User: The target is the SseB protein C-terminal domain-containing protein from Bradyrhizobium: MLHQFSVPDITFLGEQDGPAEQRLKEALAVLLRLDATVTRAYLARVIYDGSTSGVMLGLLTDDEEESPKLAEQLGKAFAVLFNTEDHLDIVFLSGELDAEISDACPPFYDRHAGRH

The starting design is a 68-residue minibinder: ELVVVEVEVEDDDDDYVFILRLGDGRIIVVRARGFEPLMLILRELRRERRGRRPWLILRFRFRVEREE

Modelled complex:
């Protein structure tokens, strides 16, 4: 069987929001401002493979740079604010995924927001 | 290729279980203090792929349902 762990089909449903999510976005934005490599961040409700729902923190970085240390810091901030029943998928976006997620969801963090 | 890393935070901030699900079907489970062991594994995986970066999902979970 060649049913391997391929890239899942991702449907972006829209921005994940609510009072708790707003507090999360505010806390994450503080951390993201301290990191010079992230250009945009999204918090999106997703469905994987047409059936499994989740919440994705999508990070667009310079040159698609990945920073697992940054992901650790953001994941710990999530843990402080949310119950242990939840999970968060942290993904460093390709340009293709950034285009898809941006069509469904505005970024909650944008390094260039001063131009708005 | 896809690498999914499930990160389970145990009873405190620095105890992790990393479950790496690789695109070829391999599963690697690591218990560690801190994130540094994961960083080393990811660096070695990149070396195996001759610098080619895998598509990575880091799934943070907490042990809510640890009752036995």
């Amino acid at each position: 069987m060649l049913h391997q762990f391929s890239v899942p089909d991702i449907t972006f449903l829209g921005e994940q929001d609510g009072p708790a999510e707003q507090r999360l976005k505010e806390a994450l934005a503080v951390l993201l401002r301290l990191d010079a490599t992230v250009t945009r961040a999204y918090l999106a409700r997703v469905i994987y493979d047409g059936s499994t729902s989740g919440v994705m923190l999508g990070l667009l970085t310079d040159d698609e740079e990945e920073s697992p240390k940054l992901a650790e810091q953001l994941g710990k901030a999530f843990a402080v604010l949310f119950n242990t029943e939840d999970h968060l998928d942290i993904v460093f976006l390709s340009g293709e995924l950034d285009a898809e997620i941006s069509d469904a969801c505005p970024p909650f963090y944008d390094r260039h927001a001063g131009r708005h | 290729e896809l690498v999914v890393v499930e990160v389970e935070v145990e009873d405190d901030d620095d105890d992790y279980v990393f479950i790496l699900r690789l695109g070829d079907g391999r599963i690697i489970v690591v218990r560690a203090r801190g994130f540094e062991p994961l960083m080393l594994i990811l660096r070695e995986l990149r070396r195996e792929r001759r610098g080619r970066r895998p598509w990575l999902i880091l799934r943070f979970r907490f042990r809510v349902e640890r009752e036995e």

Where do they meet?

Reply: All structures and binding effects here are computed predictions, not measurements. The binder's fourth strand pairs with a target strand, its Leu58 and Phe60 making backbone hydrogen bonds to target Ile90 and Leu88. Binder Phe35, Met39, Phe60 and Phe62 lie against the target helix running from Pro68 past Ala79.

User: In the first round, what do L2W and V64L do to affinity?

Reply: They raise predicted affinity, so this design becomes the parent, the base for further edits. On the binder's first strand, Leu2 touches target Ser6 and Val7, whereas the larger Trp2 reaches a hydrophobic patch of Pro8, Ile10, Val91 and Leu97. Binder loop residue 64 moves from target Thr84 to Ala79. Better burial may help, but the pose also shifts, and neither edit is tested alone here.

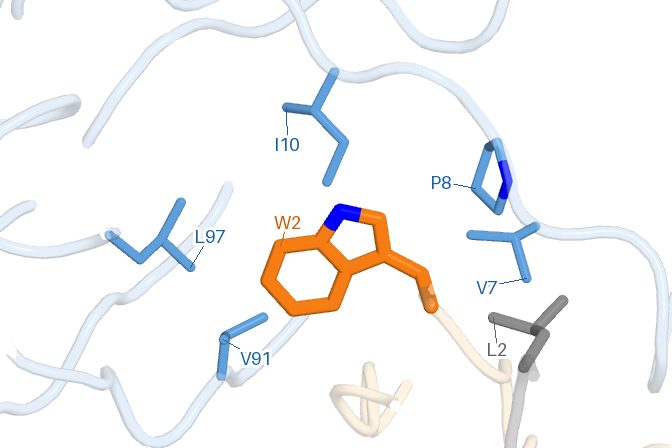
L2W near target Pro8, Ile10, Val91 and Leu97, with the old side chain gray, the new one orange and target residues blue. Only one of the repeated predictions is pictured each time, with dashes for its possible hydrogen bonds; the discussion ignores those that don't recur across predictions.

User: I'm worried R43D and F62I might wreck binding. Should I be?

Reply: Yes, binding is predicted to worsen, and the parent stays. Binder Arg43, in the helix, has no lasting target contact, while Phe62 rests on target Gly75, Phe78 and Ala79. The variant cannot be placed reliably, so contacts don't show which edit hurts.

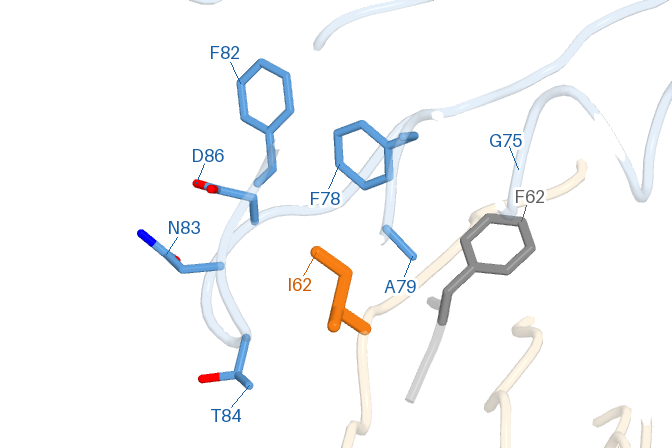
F62I near target Gly75, Phe78 and Ala79.

User: Assess whether I57K damages binding.

Reply: It does; predicted binding suffers, and the edit is dropped. Binder Ile57, on the pairing strand, sits against target Asp89 and Val91. Lysine could in principle pair with that aspartate, but no dependable pose emerges. The site may prefer a branched hydrophobic residue, which also suits a strand.

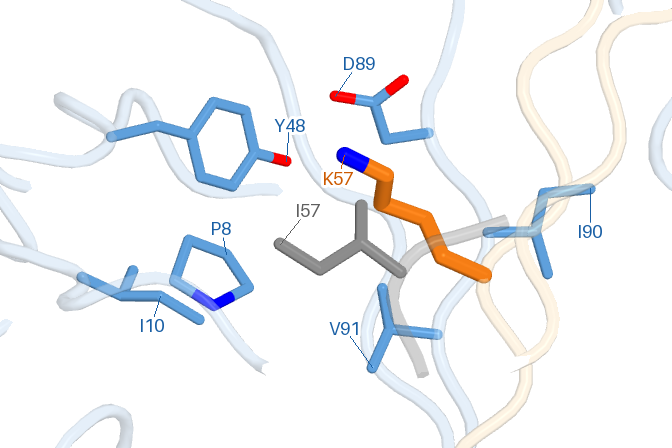
I57K near target Tyr48, Asp89 and Val91.

User: What do M39F and W55L do to affinity?

Reply: They are predicted to raise it, and both join the parent. In the binder's helix, Phe39 keeps methionine's contacts with target Glu66, Pro68 and Ala71 and adds Phe92. On the pairing strand, Trp55 lies against target Ser94, while Leu55 only grazes Phe92, Ser94 and Leu97. The new aromatic contact is a plausible contributor, though the edits cannot be separated.

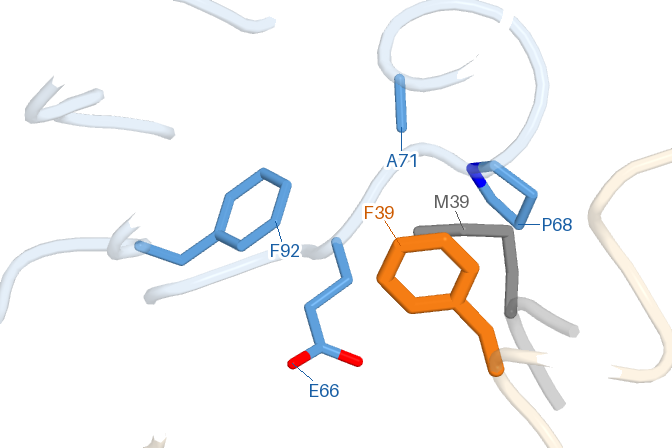
M39F near target Glu66, Pro68, Ala71 and Phe92.

User: Should I worry about R59N with L64T?

Reply: Yes, binding is expected to weaken, so neither is kept. Binder Arg59, on the pairing strand, leans on target His87 and forms a salt bridge with Asp89. Asn59 hydrogen-bonds to both but has no charge. Binder residue 64 only skims the target before and after. The lost salt bridge may matter, although the pose moves too.

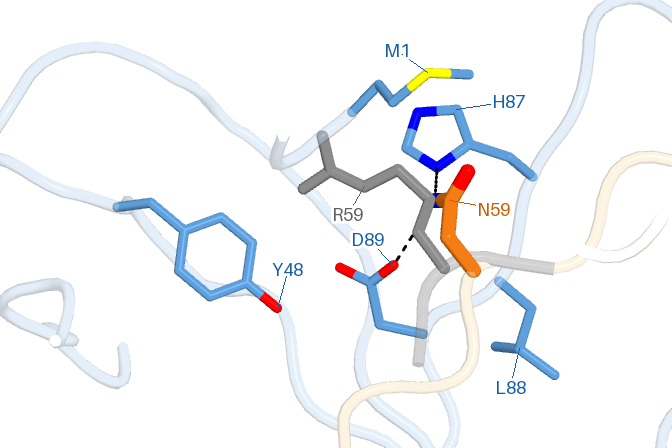
R59N near target His87 and Asp89.

User: Assess whether E6L harms binding.

Reply: It does; modelled binding suffers, and the parent stands. Neither side chain at this first-strand position holds a target contact. The pose shifts, parting binder Trp2 from target Ile10 and binder Phe62 from target Gly75 and Phe78. The effect looks indirect, and its cause is unclear.

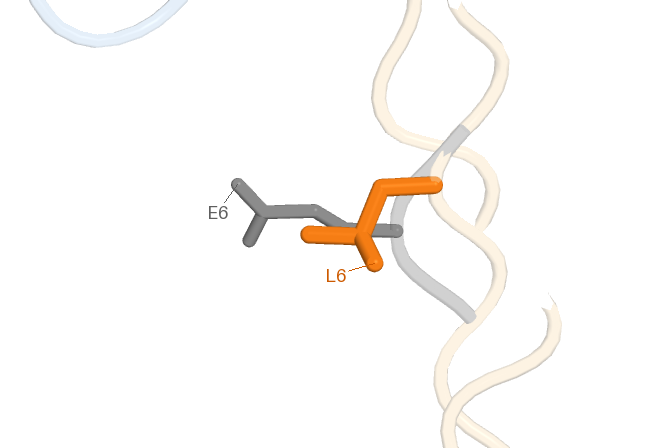
E6L, with no target residue close enough to be drawn.

User: How does F62R affect affinity?

Reply: It raises predicted affinity and is carried forward. Near the end of the binder's pairing strand, Phe62 covers target Gly75, Phe78 and Ala79. Arg62 instead lies along target Ala79 and Asn83 and hydrogen-bonds to the backbone of Ala79 and Phe82. Carbonyls exposed at a helix end probably suit this long, positive donor. The pose also shifts, and binder Asp14 gains a salt bridge with target Lys76.

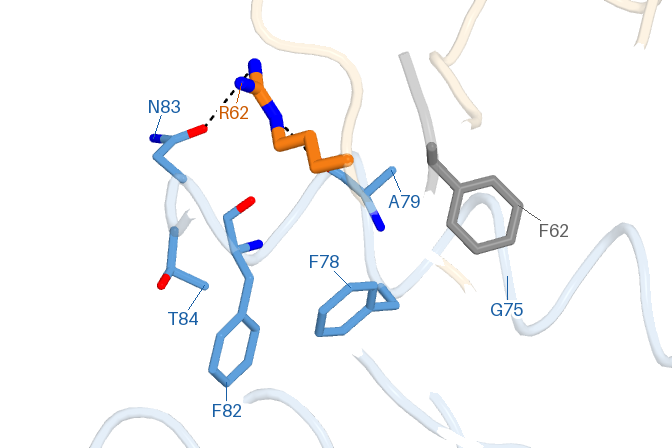
F62R near target Phe78, Ala79, Phe82 and Asn83.

User: I'm uneasy about F35Y with R53W. Should I be?

Reply: Yes, binding is predicted to worsen sharply, and both are discarded. In the binder's helix, Tyr35 touches target Pro68, Ala71 and Glu72 just as Phe35 does. Binder loop residue Arg53 forms salt bridges with target Glu64 and Glu66, whereas Trp53 finds no stable partner. Losing those charge pairs is a likely cost, but tyrosine's added hydroxyl could also hurt.

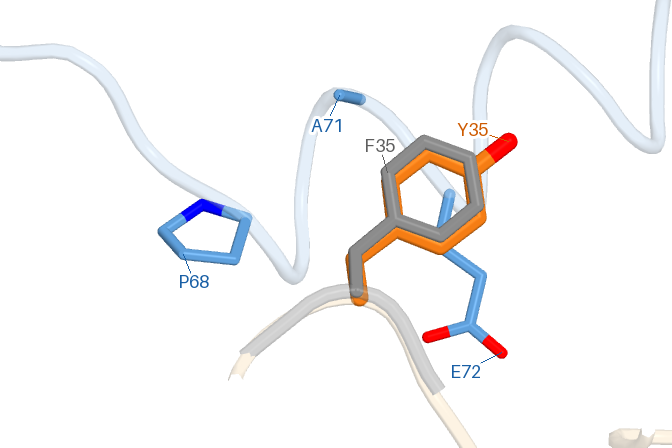
F35Y near target Pro68, Ala71 and Glu72.

User: Assess whether D11N and R59K damage binding.

Reply: They do; computed binding suffers, so the parent is unchanged. In a binder loop, Asn11 still touches target Val80 but lacks Asp11's backbone hydrogen bond to target Lys76. Binder Lys59 keeps the salt bridge with target Asp89 but leaves His87. Both replacements of Arg59 suggest that its charge and flat end group each count, though both come with a second edit.

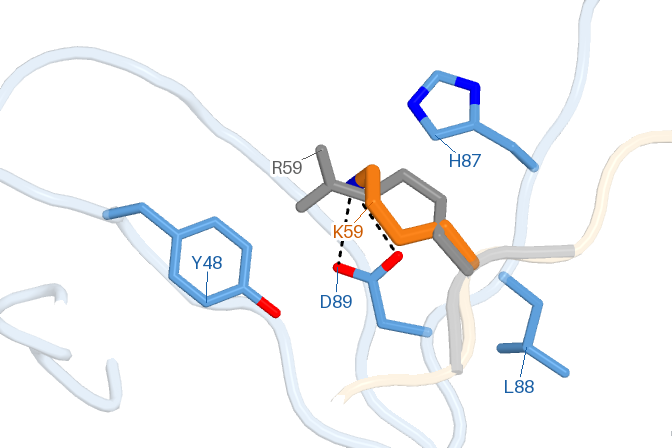
R59K near target His87 and Asp89.

User: What does F35L do to affinity?

Reply: It greatly reduces predicted affinity and is not kept. Binder Leu35 still meets target Pro68, Ala71 and Glu72, even adding a backbone hydrogen bond to Glu72. However, binder Tyr16 loses its hydrogen bond to target Glu72, and binder Arg53 its salt bridge with target Glu66. A flat ring may seat the binder better, but the contacts only partly explain so large a drop.

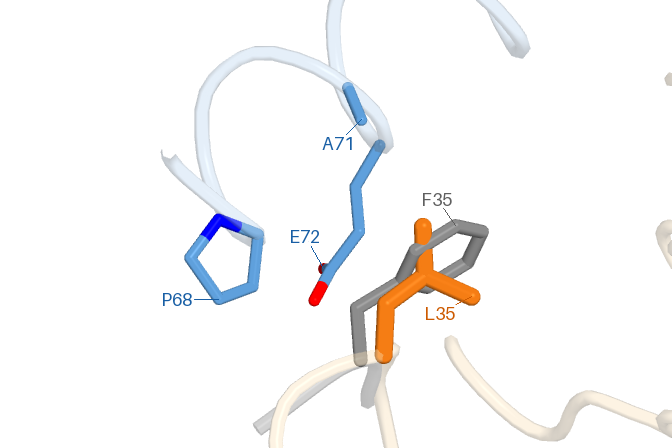
F35L near target Pro68, Ala71 and Glu72.

User: Is R62Y a cause for concern?

Reply: Yes, binding is predicted to weaken, so Arg62 stays. Binder Tyr62 returns to phenylalanine's old place on target Gly75, Phe78 and Ala79, giving up arginine's hydrogen bonds to the target backbone. Those bonds seem worth more here than aromatic packing.

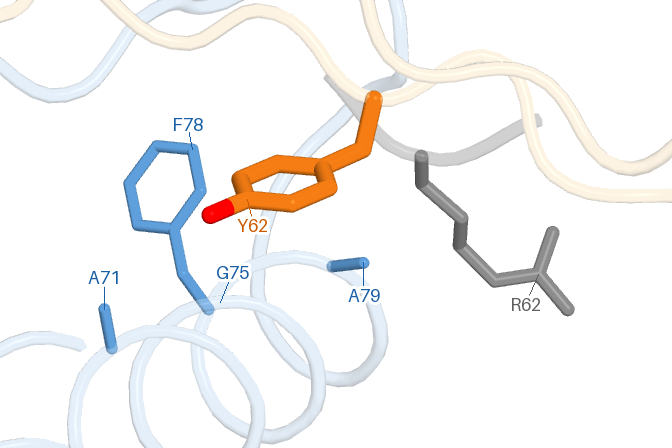
R62Y near target Gly75, Phe78 and Ala79.

User: Assess whether G34S with F35L impairs binding.

Reply: It does; predicted binding falls, and the parent remains. Binder loop residue 34 only brushes target Glu72 either way. Binder Leu35 gains a backbone hydrogen bond to Glu72 but loses target Pro68, and binder Tyr16 again loses its bond to Glu72. The drop is milder than with F35L alone, so serine may compensate, though the contacts don't show how.

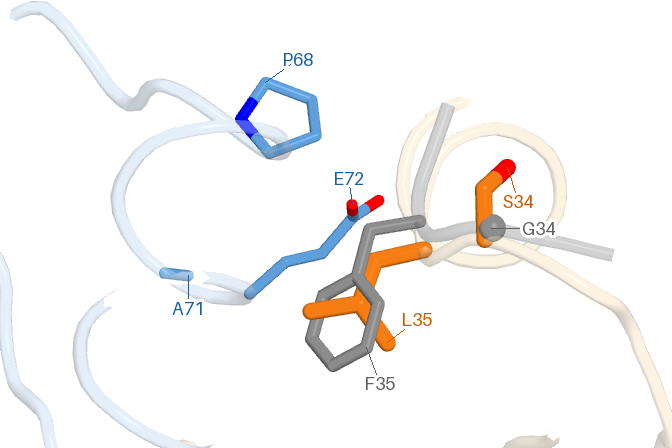
G34S and F35L near target Pro68, Ala71 and Glu72.

User: What happens to affinity with R62Q?

Reply: It is predicted to fall steeply, and the edit is rejected. Binder Gln62 touches target Ala79 and Thr84 without arginine's hydrogen bonds to the target backbone. Shorter and neutral, it offers neither arginine's reach and charge nor a ring's broad surface, which may explain why it fares worse than tyrosine.

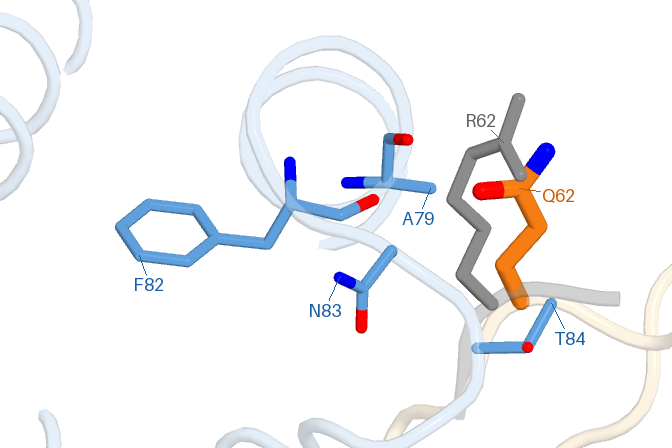
R62Q near target Ala79, Phe82, Asn83 and Thr84.

User: Should I worry that W2L might spoil binding?

Reply: Yes, modelled binding worsens, so Trp2 is retained. In this parent it spreads across target Phe5, Ser6, Val7 and Pro8 and hydrogen-bonds to the Ser6 backbone. Leucine reaches only Pro8. This isolated reversal supports a contribution from tryptophan in the first round.

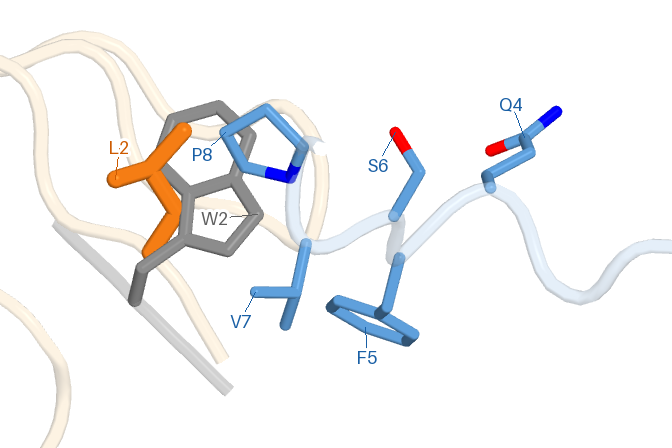
W2L near target Phe5, Ser6, Val7 and Pro8.

User: Assess whether F60M damages binding.

Reply: It doesn't; predicted binding improves, making this the parent. Like Phe60, binder Met60 touches target Gly75 and Ile90 and pairs its backbone with Leu88. Elsewhere, binder Val9 gains contact with target Lys76 and Ala79. A flexible side chain may let the surfaces settle together, but the unchanged local contacts don't explain the gain.

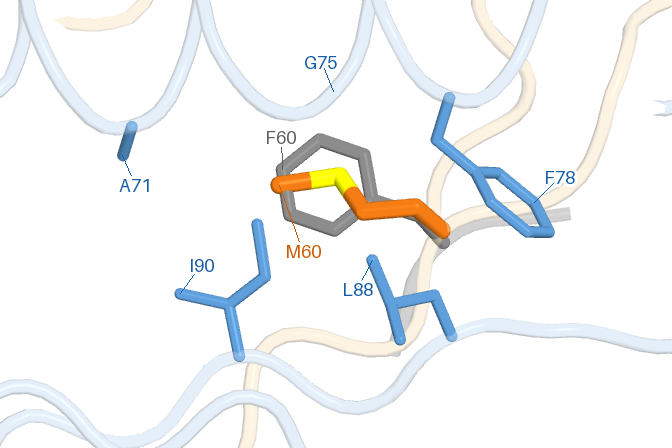
F60M near target Gly75, Leu88 and Ile90.

User: What does E1M do to affinity?

Reply: It leaves predicted affinity about the same, so the parent stays. At the binder's tip, Glu1 grazes target Ser6 and Val7, and Met1 adds only a faint touch on Phe5, probably too little to matter.

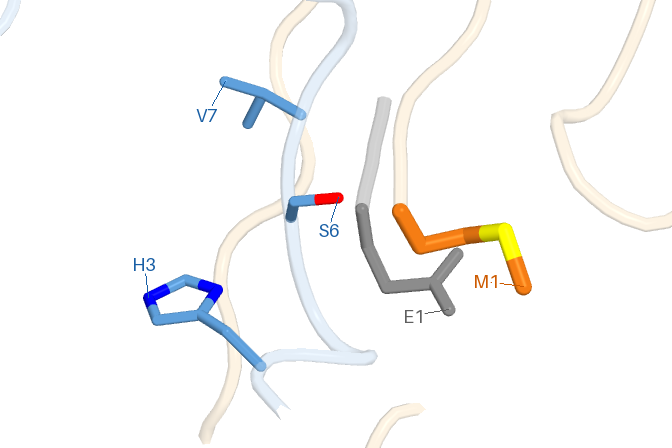
E1M near target His3, Ser6 and Val7.

User: Which design comes out best overall?

Reply: The one carrying L2W, M39F, W55L, F60M, F62R and V64L, predicted to bind far better than the start, with a confidently modelled interface: EWVVVEVEVEDDDDDYVFILRLGDGRIIVVRARGFEPLFLILRELRRERRGRRPLLILRMRRRLEREE

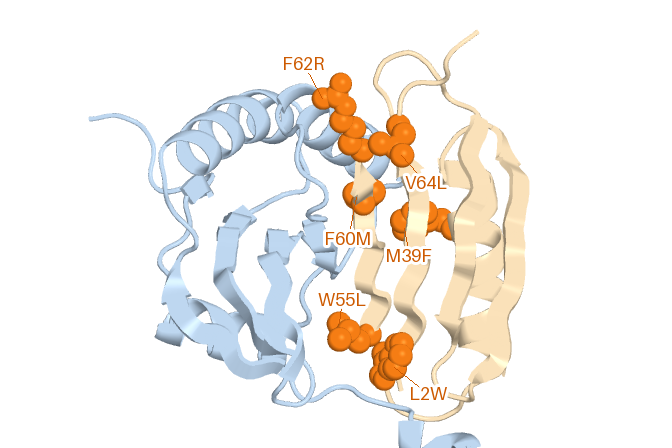
The final complex, with the target pale blue, the binder pale orange and side chains that differ from the start as orange spheres.

User: What does this target want from a binder?

Reply: The predictions favor a strand whose residues 58 and 60 pair with the backbone of target Ile90 and Leu88. Along that binder strand, they prefer isoleucine to lysine at 57, flexible methionine at 60, and arginine at 62 to reach the end of the target helix. They also favor aromatic rings elsewhere on the binder: Trp2 by target Pro8, and Phe35 against target Pro68, Ala71 and Glu72.

Support is less certain, coming from paired edits, for binder Phe39 and for Arg53 and Arg59 facing target Glu66 and Asp89. The predictions argue against removing those arginines, shrinking binder residue 2 or 35 to leucine, or replacing Arg62 with a ring or a shorter neutral side chain. They also disfavor leucine at binder position 6, even though it makes no lasting target contact.